Researcher: The target is an ASCH domain-containing protein from Lactiplantibacillus: MTTMQLIHPQWLLIKSGLKTIEIRLNDAKRQALQVGDIVNFIDLTTGQQLTTQLIDITRFASFESLLSEYTAVQVGSAPGTPVTQMVQEMLTLYSPVQVAQSGVVALQVRPLIGQ

The starting antibody Fv, with heavy (H:) and light (L:) chains each numbered sequentially, is: VH: EVQLVESGGGLVQPGGSLRLSCAASGFTFSNYADNWVRQAPGKGLEWVGEIYDKTLLYTTHYAESVKGRFTISRDDSKNSLYLQMNSLKTEDTAVYYCARENYKIYFTGIRYGPDMPWGQGTTVTVSS VL: DIVMTQTPLSLSVTPGQPASISCKSSQSLLYINGNTLLNWVLQKPGQSPQRLIYEASKRASGVPDRFSGSGSGTDFTLKISRVEAEDVGVYYCMQQRIPHTFGQGTKLEIK

Backbone model:
């Protein structure tokens, strides 16, 4: 079981099923993940936990290539948000050096009912 | 033009209940959060609570002073916001305003838009 | 809860003169996206509140450019470059972390 933290709006979006793709650096922690793994998301505001199952993992060299493969809603952004804007937002969280070193990963997750 | 209209205020005894309504019209926001704010006679503004739209699962947050006694809900088919007030106290006496604010979701959080229209208010008096 | 402290609580100004209202928060209002979760709200006599400033420094629609907001972190200021008779009312700062809280208000009067 792997635990990850999410800001409150993103945690809610996964819980609702609107957001299905969580985006991270493909660092050592994410490289250890396997399809079928349980990922537990902690809401940074409330401390509530959301248990999910990892149903797919796709690795990309850049945020641009990753964000071109999913809808804005799937990745937790407003409908119709341009890829260029979403890339700029991700680069406020992760530096170009970090992206170049590890690449990025799309984690497709599904909330587990009641658990 | 956007409009918010509160109703349902009145006189109620301590320990009583009252339900306020807020009817919204003219809004084009795709995403919004609704707020209740109150003002006791001769006093400042006090935030009561908020409710988000369906996108954020109608999530509610409350001021500590009302938590457990007040419940915010909405009916999207009527474009209406409600405040259910139970176990009323004399210190709940106030004009109650509703206000609506648009928001947009980013990976780094939400950002609110420039405008937050307010209703005219409805008066609640809690008195023996 | 974040405590919002306004100074002064009352301000009497000659028309045409500047005015300045301070607001301090007990915690930083800087959000992780660089946004500052601070608003200024005006309630004119007998009226509903209206937003003047959002994100610490941005004017809401229709707000005259004589109003300006500044500050970051915990210290914020609302300035009116030239006070007009229509600016009379009570000014509140309000922070948008959860739960949202208001300052005590600053009553602005014309001398």
């Amino acid at each position: 079981m792997t635990t990850m933290q999410l800001i409150h709006p993103q945690w809610l979006l996964i819980k609702s099923g609107l957001k299905t793709i969580e985006i991270r650096l493909n660092d050592a922690k994410r490289q250890a993940l396997q399809v079928g793994d349980i990922v537990n998301f902690i809401d940074l505001t409330t401390g509530q936990q959301l248990t999910t199952q990892l149903i797919d993992i796709t690795r990309f060299a850049s945020f641009e290539s990753l964000l071109s493969e999913y809808t804005a809603v799937q990745v937790g952004s407003a409908p119709g948000t341009p890829v260029t804007q979403m890339v700029q937002e991700m680069l406020t969280l992760y530096s170009p050096v970090q992206v170049a070193q590890s690449g990025v990963v799309a984690l497709q997750v599904r909330p587990l009912i009641g658990q | 033009e956007v409009q918010l209209v509160e109703s349902g205020g009145g006189l109620v005894q301590p320990g009583g209940s009252l339900r306020l309504s807020c009817a919204a019209s003219g809004f084009t926001f795709s995403n919004y959060a609704d707020n209740w704010v109150r003002q006791a006679p001769g006093k400042g503004l006090e935030w009561v609570g908020e409710i988000y739209d369906k996108t954020l699962l109608y999530t509610t947050h409350y001021a500590e002073s009302v938590k457990g006694r007040f419940t915010i809900s909405r009916d999207d088919s009527k474009n209406s916001l409600y405040l259910q007030m139970n176990s009323l106290k004399t210190e709940d006496t106030a004009v109650y305003y509703c206000a609506r604010e648009n928001y947009k979701i980013y990976f780094t959080g939400i950002r609110y838009g420039p405008d937050m229209p307010w209703g005219q208010g409805t008066t609640v008096t809690v008195s023996s | 809860d974040i405590v919002m402290t306004q100074t002064p609580l009352s301000l009497s100004v000659t028309p045409g003169q500047p005015a300045s209202i301070s607001c301090k928060s007990s915690q930083s209002l800087l959000y992780i996206n660089g946004n500052t979760l601070l608003n200024w709200v005006l309630q004119k006599p007998g009226q509903s509140p209206q937003r003047l400033i959002y994100e610490a420094s941005k004017r809401a629609s229709g707000v005259p450019d004589r109003f300006s907001g500044s500050g970051s972190g915990t210290d914020f200021t609302l300035k009116i470059s030239r006070v007009e008779a229509e600016d009379v009312g009570v000014y509140y700062c309000m922070q948008q972390r959860i739960p949202h809280t208001f300052g005590q208000g600053t009553k602005l009067e014309i001398k």

Modeller: All structures and binding effects here are inferred by computation, not observed.

Researcher: Could H:Ile105→Pro, in CDR-H3, boost affinity for the target?

Modeller: No, predicted binding stays about level. Proline keeps isoleucine's contact with target Leu13 and adds packing and a backbone hydrogen bond with target Ala78. Nearby, H:Phe107 stops resting against target Glu89, so the gains and loss may cancel. The starting sequence remains the working design.

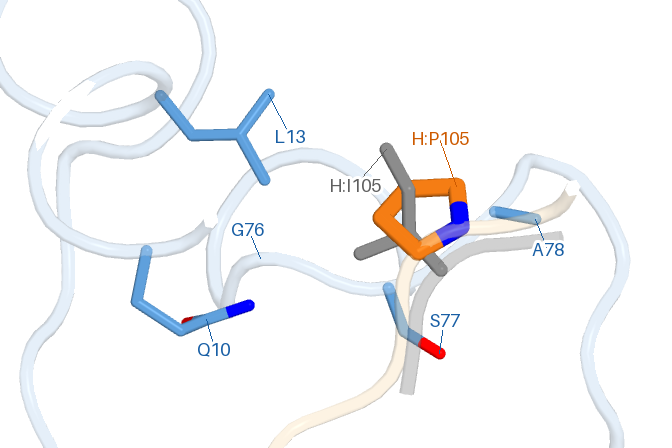
H:Ile105→Pro beside target Leu13 and Ala78, with the old side chain gray, the new one orange and target residues blue. These views use one predicted model apiece and draw its polar contacts as dashes; some don't hold up in repeat predictions, and the text doesn't count them.

Researcher: What is the predicted binding consequence of H:Phe107→Leu, in the same loop?

Modeller: Improvement. Leucine retains the ring's contacts with target Val75, Ser77, Met86 and Met90 and the backbone hydrogen bond to Glu89, trading packing against Ile23 and Glu89 for Gly76. H:Thr108 gains backbone and side-chain hydrogen bonds to target Glu89, and H:Tyr106 reaches target Gln85. A smaller hydrophobic residue may let the loop settle better. This becomes the working design.

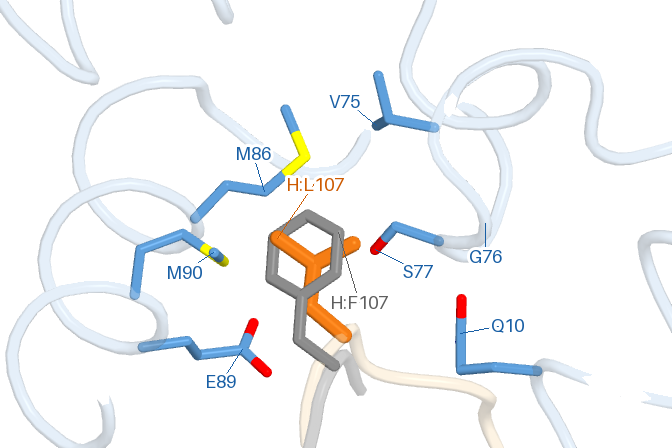
H:Phe107→Leu among target Val75, Gly76, Ser77, Met86, Glu89 and Met90.

Researcher: How does H:Thr55→Ser/L:Tyr31→Val, in CDR-H2 and CDR-L1, alter recognition of the target?

Modeller: Predicted recognition worsens sharply. Threonine only grazes target Leu13, Ser16 and Leu18, and serine still brushes both leucines. Tyrosine lightly touches target Ile7, while valine finds no steady partner. Such faint contacts do not explain so large a decline, and neither substitution can be singled out. Both are dropped.

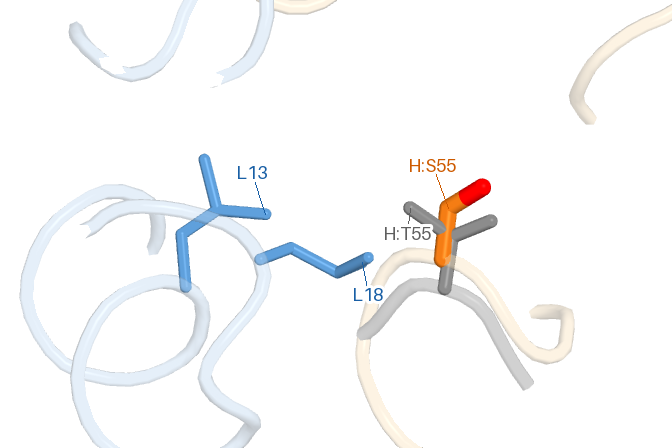
H:Thr55→Ser near target Leu13 and Leu18.

Researcher: Tighter or looser binding after H:Leu107→Val?

Modeller: Much looser, by prediction. Leucine spans target Val75, Gly76, Ser77, Met86 and Met90, whereas valine reaches only Met90. The backbone hydrogen bonds from this position and H:Thr108 to target Glu89 also disappear. Valine is shorter and branches next to the backbone, so it probably cannot fill this largely hydrophobic pocket. Leucine stays.

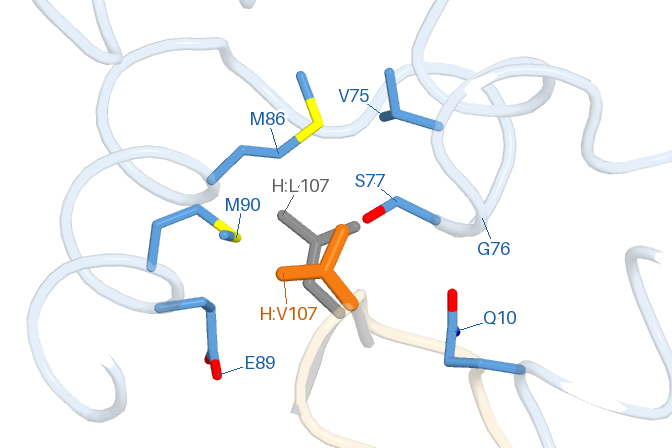
H:Leu107→Val with target Val75, Met86, Glu89 and Met90.

Researcher: Is the antibody a worse binder than the working design after H:Ile105→Asn?

Modeller: Yes, it is predicted to bind worse. In the working design, isoleucine lies against target Leu13 and shares a backbone hydrogen bond with Ala78. Asparagine meets target Glu89 instead, and the pose shifts. H:Tyr52 picks up target His8 and Leu12, and H:Thr55 picks up Ala78, but H:Leu56 loses target Leu12 and H:Leu57 loses Lys15 and Ser16. A nonpolar residue here, whether isoleucine or proline, may help hold the antibody in place. Isoleucine is retained.

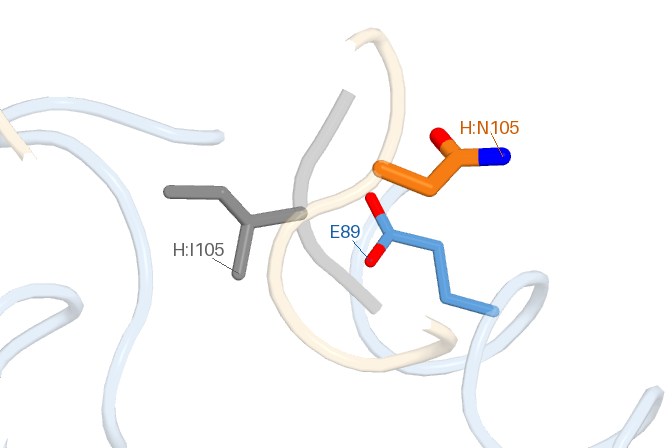
H:Ile105→Asn near target Glu89, with the old binder laid onto the new pose.

Researcher: Is H:Leu57→Ile, in CDR-H2, expected to keep, gain or lose binding?

Modeller: It is expected to gain binding. Isoleucine preserves leucine's contacts with target Lys15 and Ser16 and adds Leu12 on the same helix. The two side chains are equal in size, so moving the branch seems to give a better match to the helix surface. The substitution is carried forward.

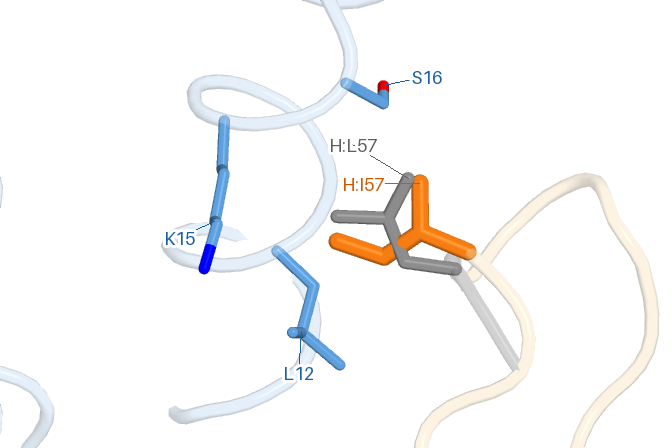
H:Leu57→Ile against target Leu12, Lys15 and Ser16.

Researcher: Could H:Thr108→Leu/H:Ile110→Leu, both in CDR-H3, strengthen binding?

Modeller: Yes, modelled binding improves. H:Leu108 gives up threonine's side-chain hydrogen bond to target Glu89 but keeps the backbone bond and the packing against Glu89 and Leu93. H:Leu110 sits on target Pro9, as isoleucine does. Meanwhile, H:Tyr106 exchanges target Glu89 for Thr81, and L:Ile32 reaches target Leu93. More hydrophobic cover around Leu93 may help, though this trial cannot divide the credit. Both substitutions join the working design.

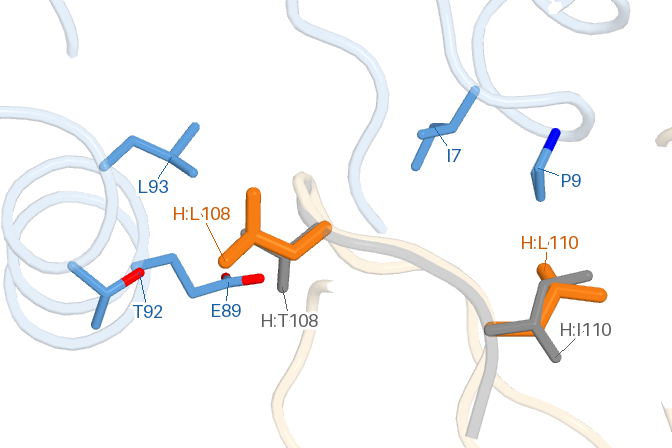
H:Thr108→Leu/H:Ile110→Leu with target Pro9, Glu89 and Leu93.

Researcher: Give me a verdict on the predicted effect of H:Leu56→Trp/H:Leu108→Arg on binding.

Modeller: Decline, and a large one. In the working design, H:Leu56 in CDR-H2 covers target Leu12 and Leu13, while H:Leu108 meets target Glu89 and Leu93. The variant cannot be placed reliably, so its contacts are unknown. Tryptophan's bulk or arginine's charge could disturb these leucine-bearing surfaces, but their effects cannot be separated. Neither is kept.

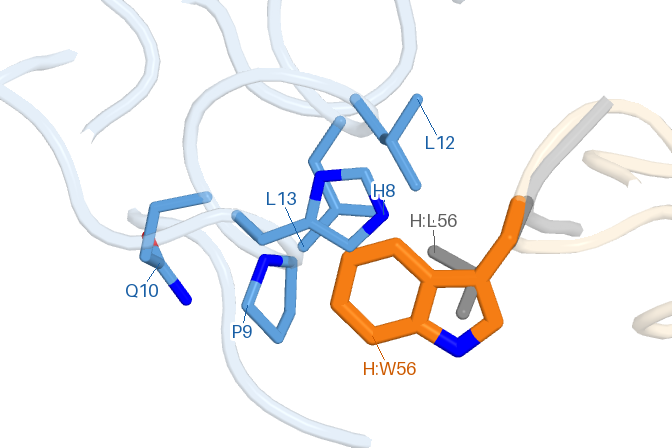
H:Leu56→Trp near target Pro9, Leu12 and Leu13, with the variant laid onto the earlier design's pose.

Researcher: How does H:Leu56→Ile change the way the antibody recognises the target?

Modeller: Recognition worsens in the prediction. Both isomers touch target Leu12 and Leu13, but with isoleucine the framework residue H:His61 no longer packs against target His8, and H:Ile105 loses a backbone hydrogen bond to target Ser77. The altered branching may nudge other parts of the interface out of line. The working design keeps leucine.

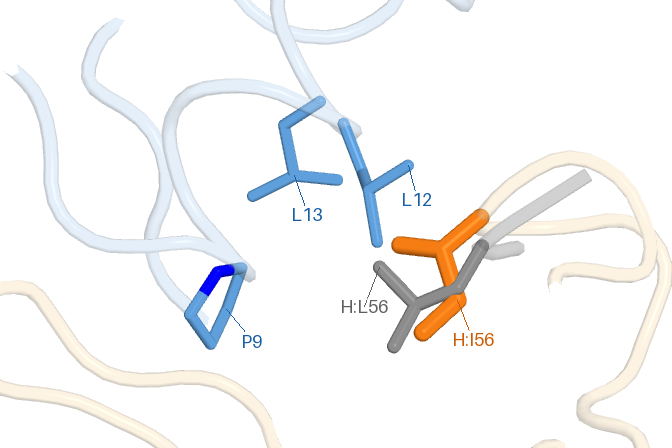
H:Leu56→Ile beside target Pro9, Leu12 and Leu13.

Researcher: Is binding tighter or looser with H:Ile57→Tyr/H:Leu108→Glu?

Modeller: Far looser, as computed. No dependable pose emerges to show what replaces the contacts of H:Ile57 with target Leu12, Lys15 and Ser16, or those of H:Leu108 with target Glu89 and Leu93. Glutamate might repel Glu89, and tyrosine might crowd the helix, but either explanation is conjecture. The pair is set aside.

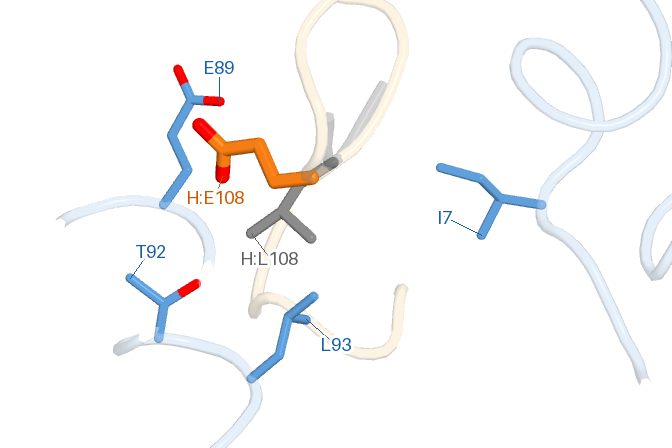
H:Leu108→Glu with target Ile7, Glu89, Thr92 and Leu93.

Researcher: Does H:Thr55→Gln make a worse binder than the working design?

Modeller: No, it is predicted to bind about the same. Where threonine skims target Leu13, Ser16 and Leu18, the longer glutamine settles against Leu18. However, H:Ile105 loses its backbone hydrogen bond to target Ser77, which may offset the firmer contact. Threonine remains.

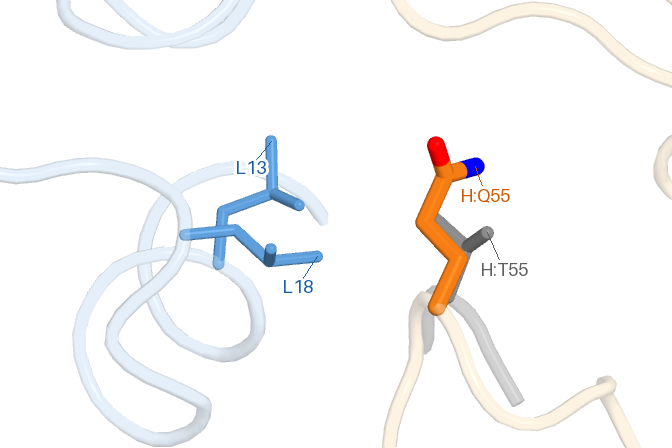
H:Thr55→Gln beside target Leu13 and Leu18.

Researcher: Should I expect H:Leu107→His to keep, gain or lose binding?

Modeller: Expect it to lose a great deal. Histidine retains leucine's packing against target Val75, Met86 and Met90, and adds hydrogen bonds to Ser77 and the Val75 backbone. Yet its own backbone bond to target Glu89 is gone, as is the one from H:Ile105 to target Ser77. The new bonds probably fail to repay those losses and the cost of burying a polar ring. It is not adopted.

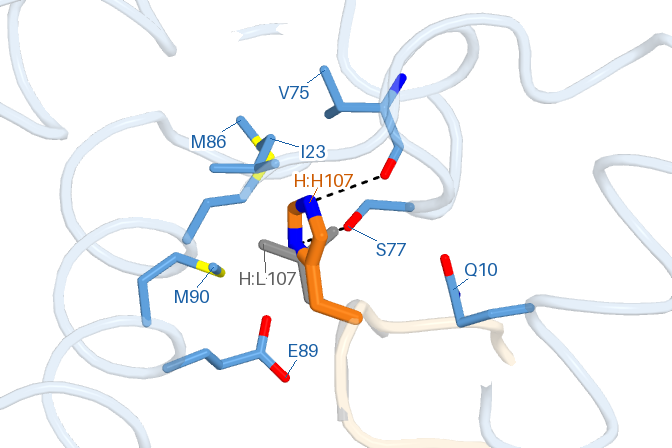
H:Leu107→His among target Val75, Ser77, Met86, Glu89 and Met90.

Researcher: Could H:Thr59→Tyr, in CDR-H2, raise affinity?

Modeller: No, computed affinity stays roughly level. Threonine contacts only target Leu12. Tyrosine keeps that, extends to target His8 and Thr46, and hydrogen-bonds to Gln48, while H:Tyr52 also reaches target Leu12. The contacts do not explain why this broader footprint brings no gain. The working design is unchanged.

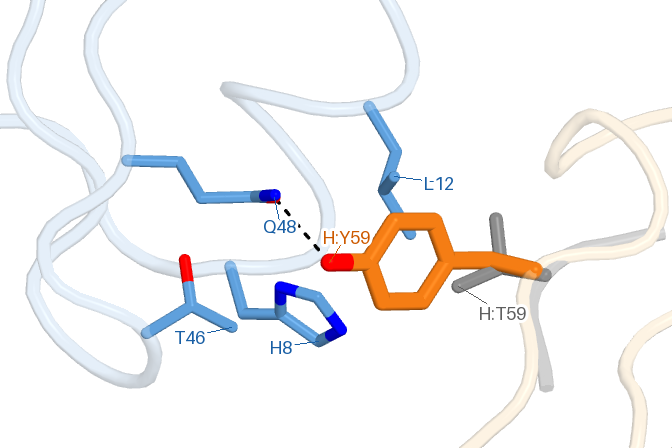
H:Thr59→Tyr with target His8, Leu12, Thr46 and Gln48.

Researcher: What verdict describes predicted binding after the reversion H:Leu107→Phe?

Modeller: Decline, a steep one. The ring keeps leucine's contacts and adds packing against target Leu67, Gly76, Ser77 and Glu89. But H:Tyr106 loses target Thr81, and H:Leu108 loses its backbone hydrogen bond to target Glu89. Phenylalanine appears to fill the pocket at its neighbours' expense, so leucine stays.

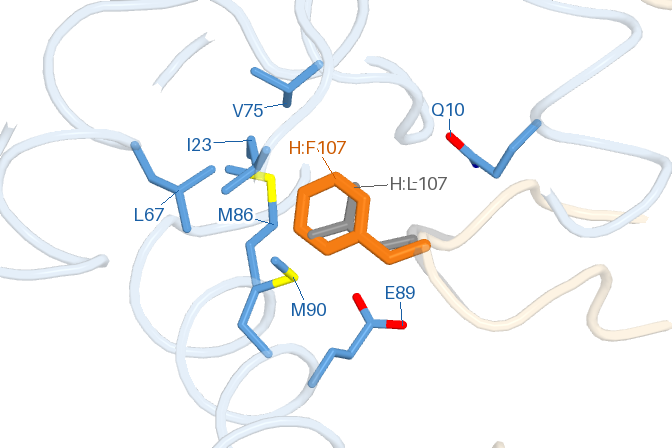
H:Leu107→Phe among target Leu67, Val75, Met86, Glu89 and Met90.

Researcher: How does the double reversion H:Leu107→Phe/H:Leu108→Thr affect recognition?

Modeller: Modelled recognition worsens, though less than with phenylalanine alone. The ring adds packing against target Ile23, Ser77 and Glu89, while threonine keeps target Leu93 but loses leucine's packing and backbone bond with Glu89. H:Ile105 loses its backbone bonds to target Ser77 and Ala78, and H:Tyr106 moves from target Thr81 to Glu89. The milder decline suggests the ring is easier to accommodate beside threonine than beside leucine. Neither reversion is kept.

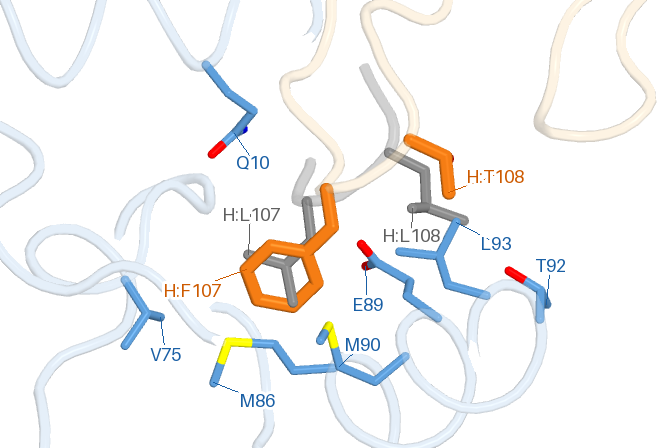
H:Leu107→Phe/H:Leu108→Thr with target Val75, Met86, Glu89, Met90 and Leu93.

Researcher: Tighter or looser after H:Leu108→Ala?

Modeller: Looser, the prediction says. Alanine preserves the backbone hydrogen bond to target Glu89 but lacks leucine's packing against Glu89 and Leu93. H:Tyr106 gains contact with target Glu89, apparently without making up the difference. This suggests that the leucine side chain itself contributes, and it is retained.

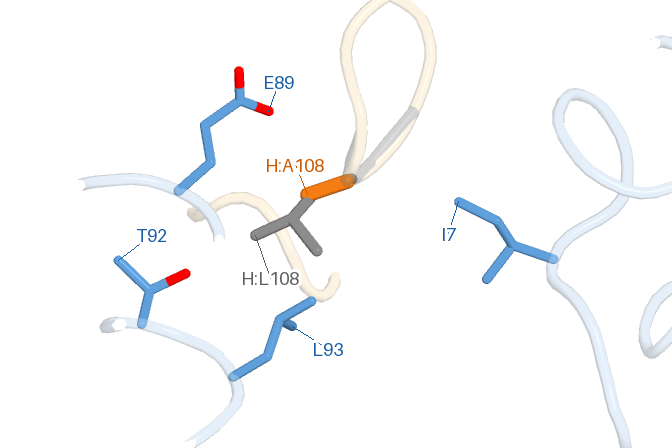
H:Leu108→Ala near target Glu89, Thr92 and Leu93.

Researcher: Which design is best overall?

Modeller: The one carrying H:Leu57→Ile/H:Phe107→Leu/H:Thr108→Leu/H:Ile110→Leu. It is predicted to bind far better than the start, and its interface is modelled with confidence. Its sequence is: VH: EVQLVESGGGLVQPGGSLRLSCAASGFTFSNYADNWVRQAPGKGLEWVGEIYDKTLIYTTHYAESVKGRFTISRDDSKNSLYLQMNSLKTEDTAVYYCARENYKIYLLGLRYGPDMPWGQGTTVTVSS VL: DIVMTQTPLSLSVTPGQPASISCKSSQSLLYINGNTLLNWVLQKPGQSPQRLIYEASKRASGVPDRFSGSGSGTDFTLKISRVEAEDVGVYYCMQQRIPHTFGQGTKLEIK

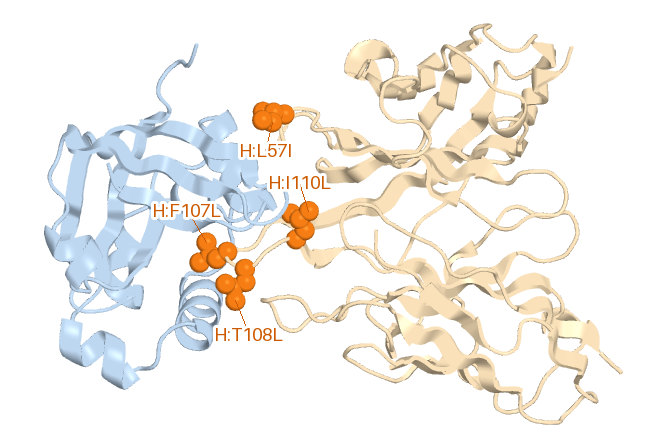
The whole final complex, with the target pale blue, the binder pale orange and side chains that differ from the start as orange spheres.

Researcher: What does this target want from a binder?

Modeller: The predictions favor medium-sized hydrophobic side chains that leave the CDR-H3 backbone free to hydrogen-bond: H:Ile105 to target Ser77 and Ala78, H:Tyr106 to target Gln10, and H:Leu107 and H:Leu108 to target Glu89. Leucine is preferred at H:107, among target Val75, Met86 and Met90, and at H:108, where it covers target Leu93 together with L:Ile32. H:105 accepts isoleucine or proline against target Leu13. H:Leu110 covers target Pro9, though its separate benefit is untested.

Along the target helix bearing Leu12, branching matters, with leucine favored at H:56 and isoleucine at H:57. Glutamine at H:55 and tyrosine at H:59 are tolerated without clear benefit.

The predictions argue against valine, histidine or phenylalanine at H:107, asparagine at H:105 and alanine at H:108. They also disfavor a charge at H:108 combined with an aromatic at H:56 or H:57, and shrinking H:55 and L:31 together, although those are judged only as pairs. Extra contacts are not favored when they cost the loop its backbone hydrogen bonds.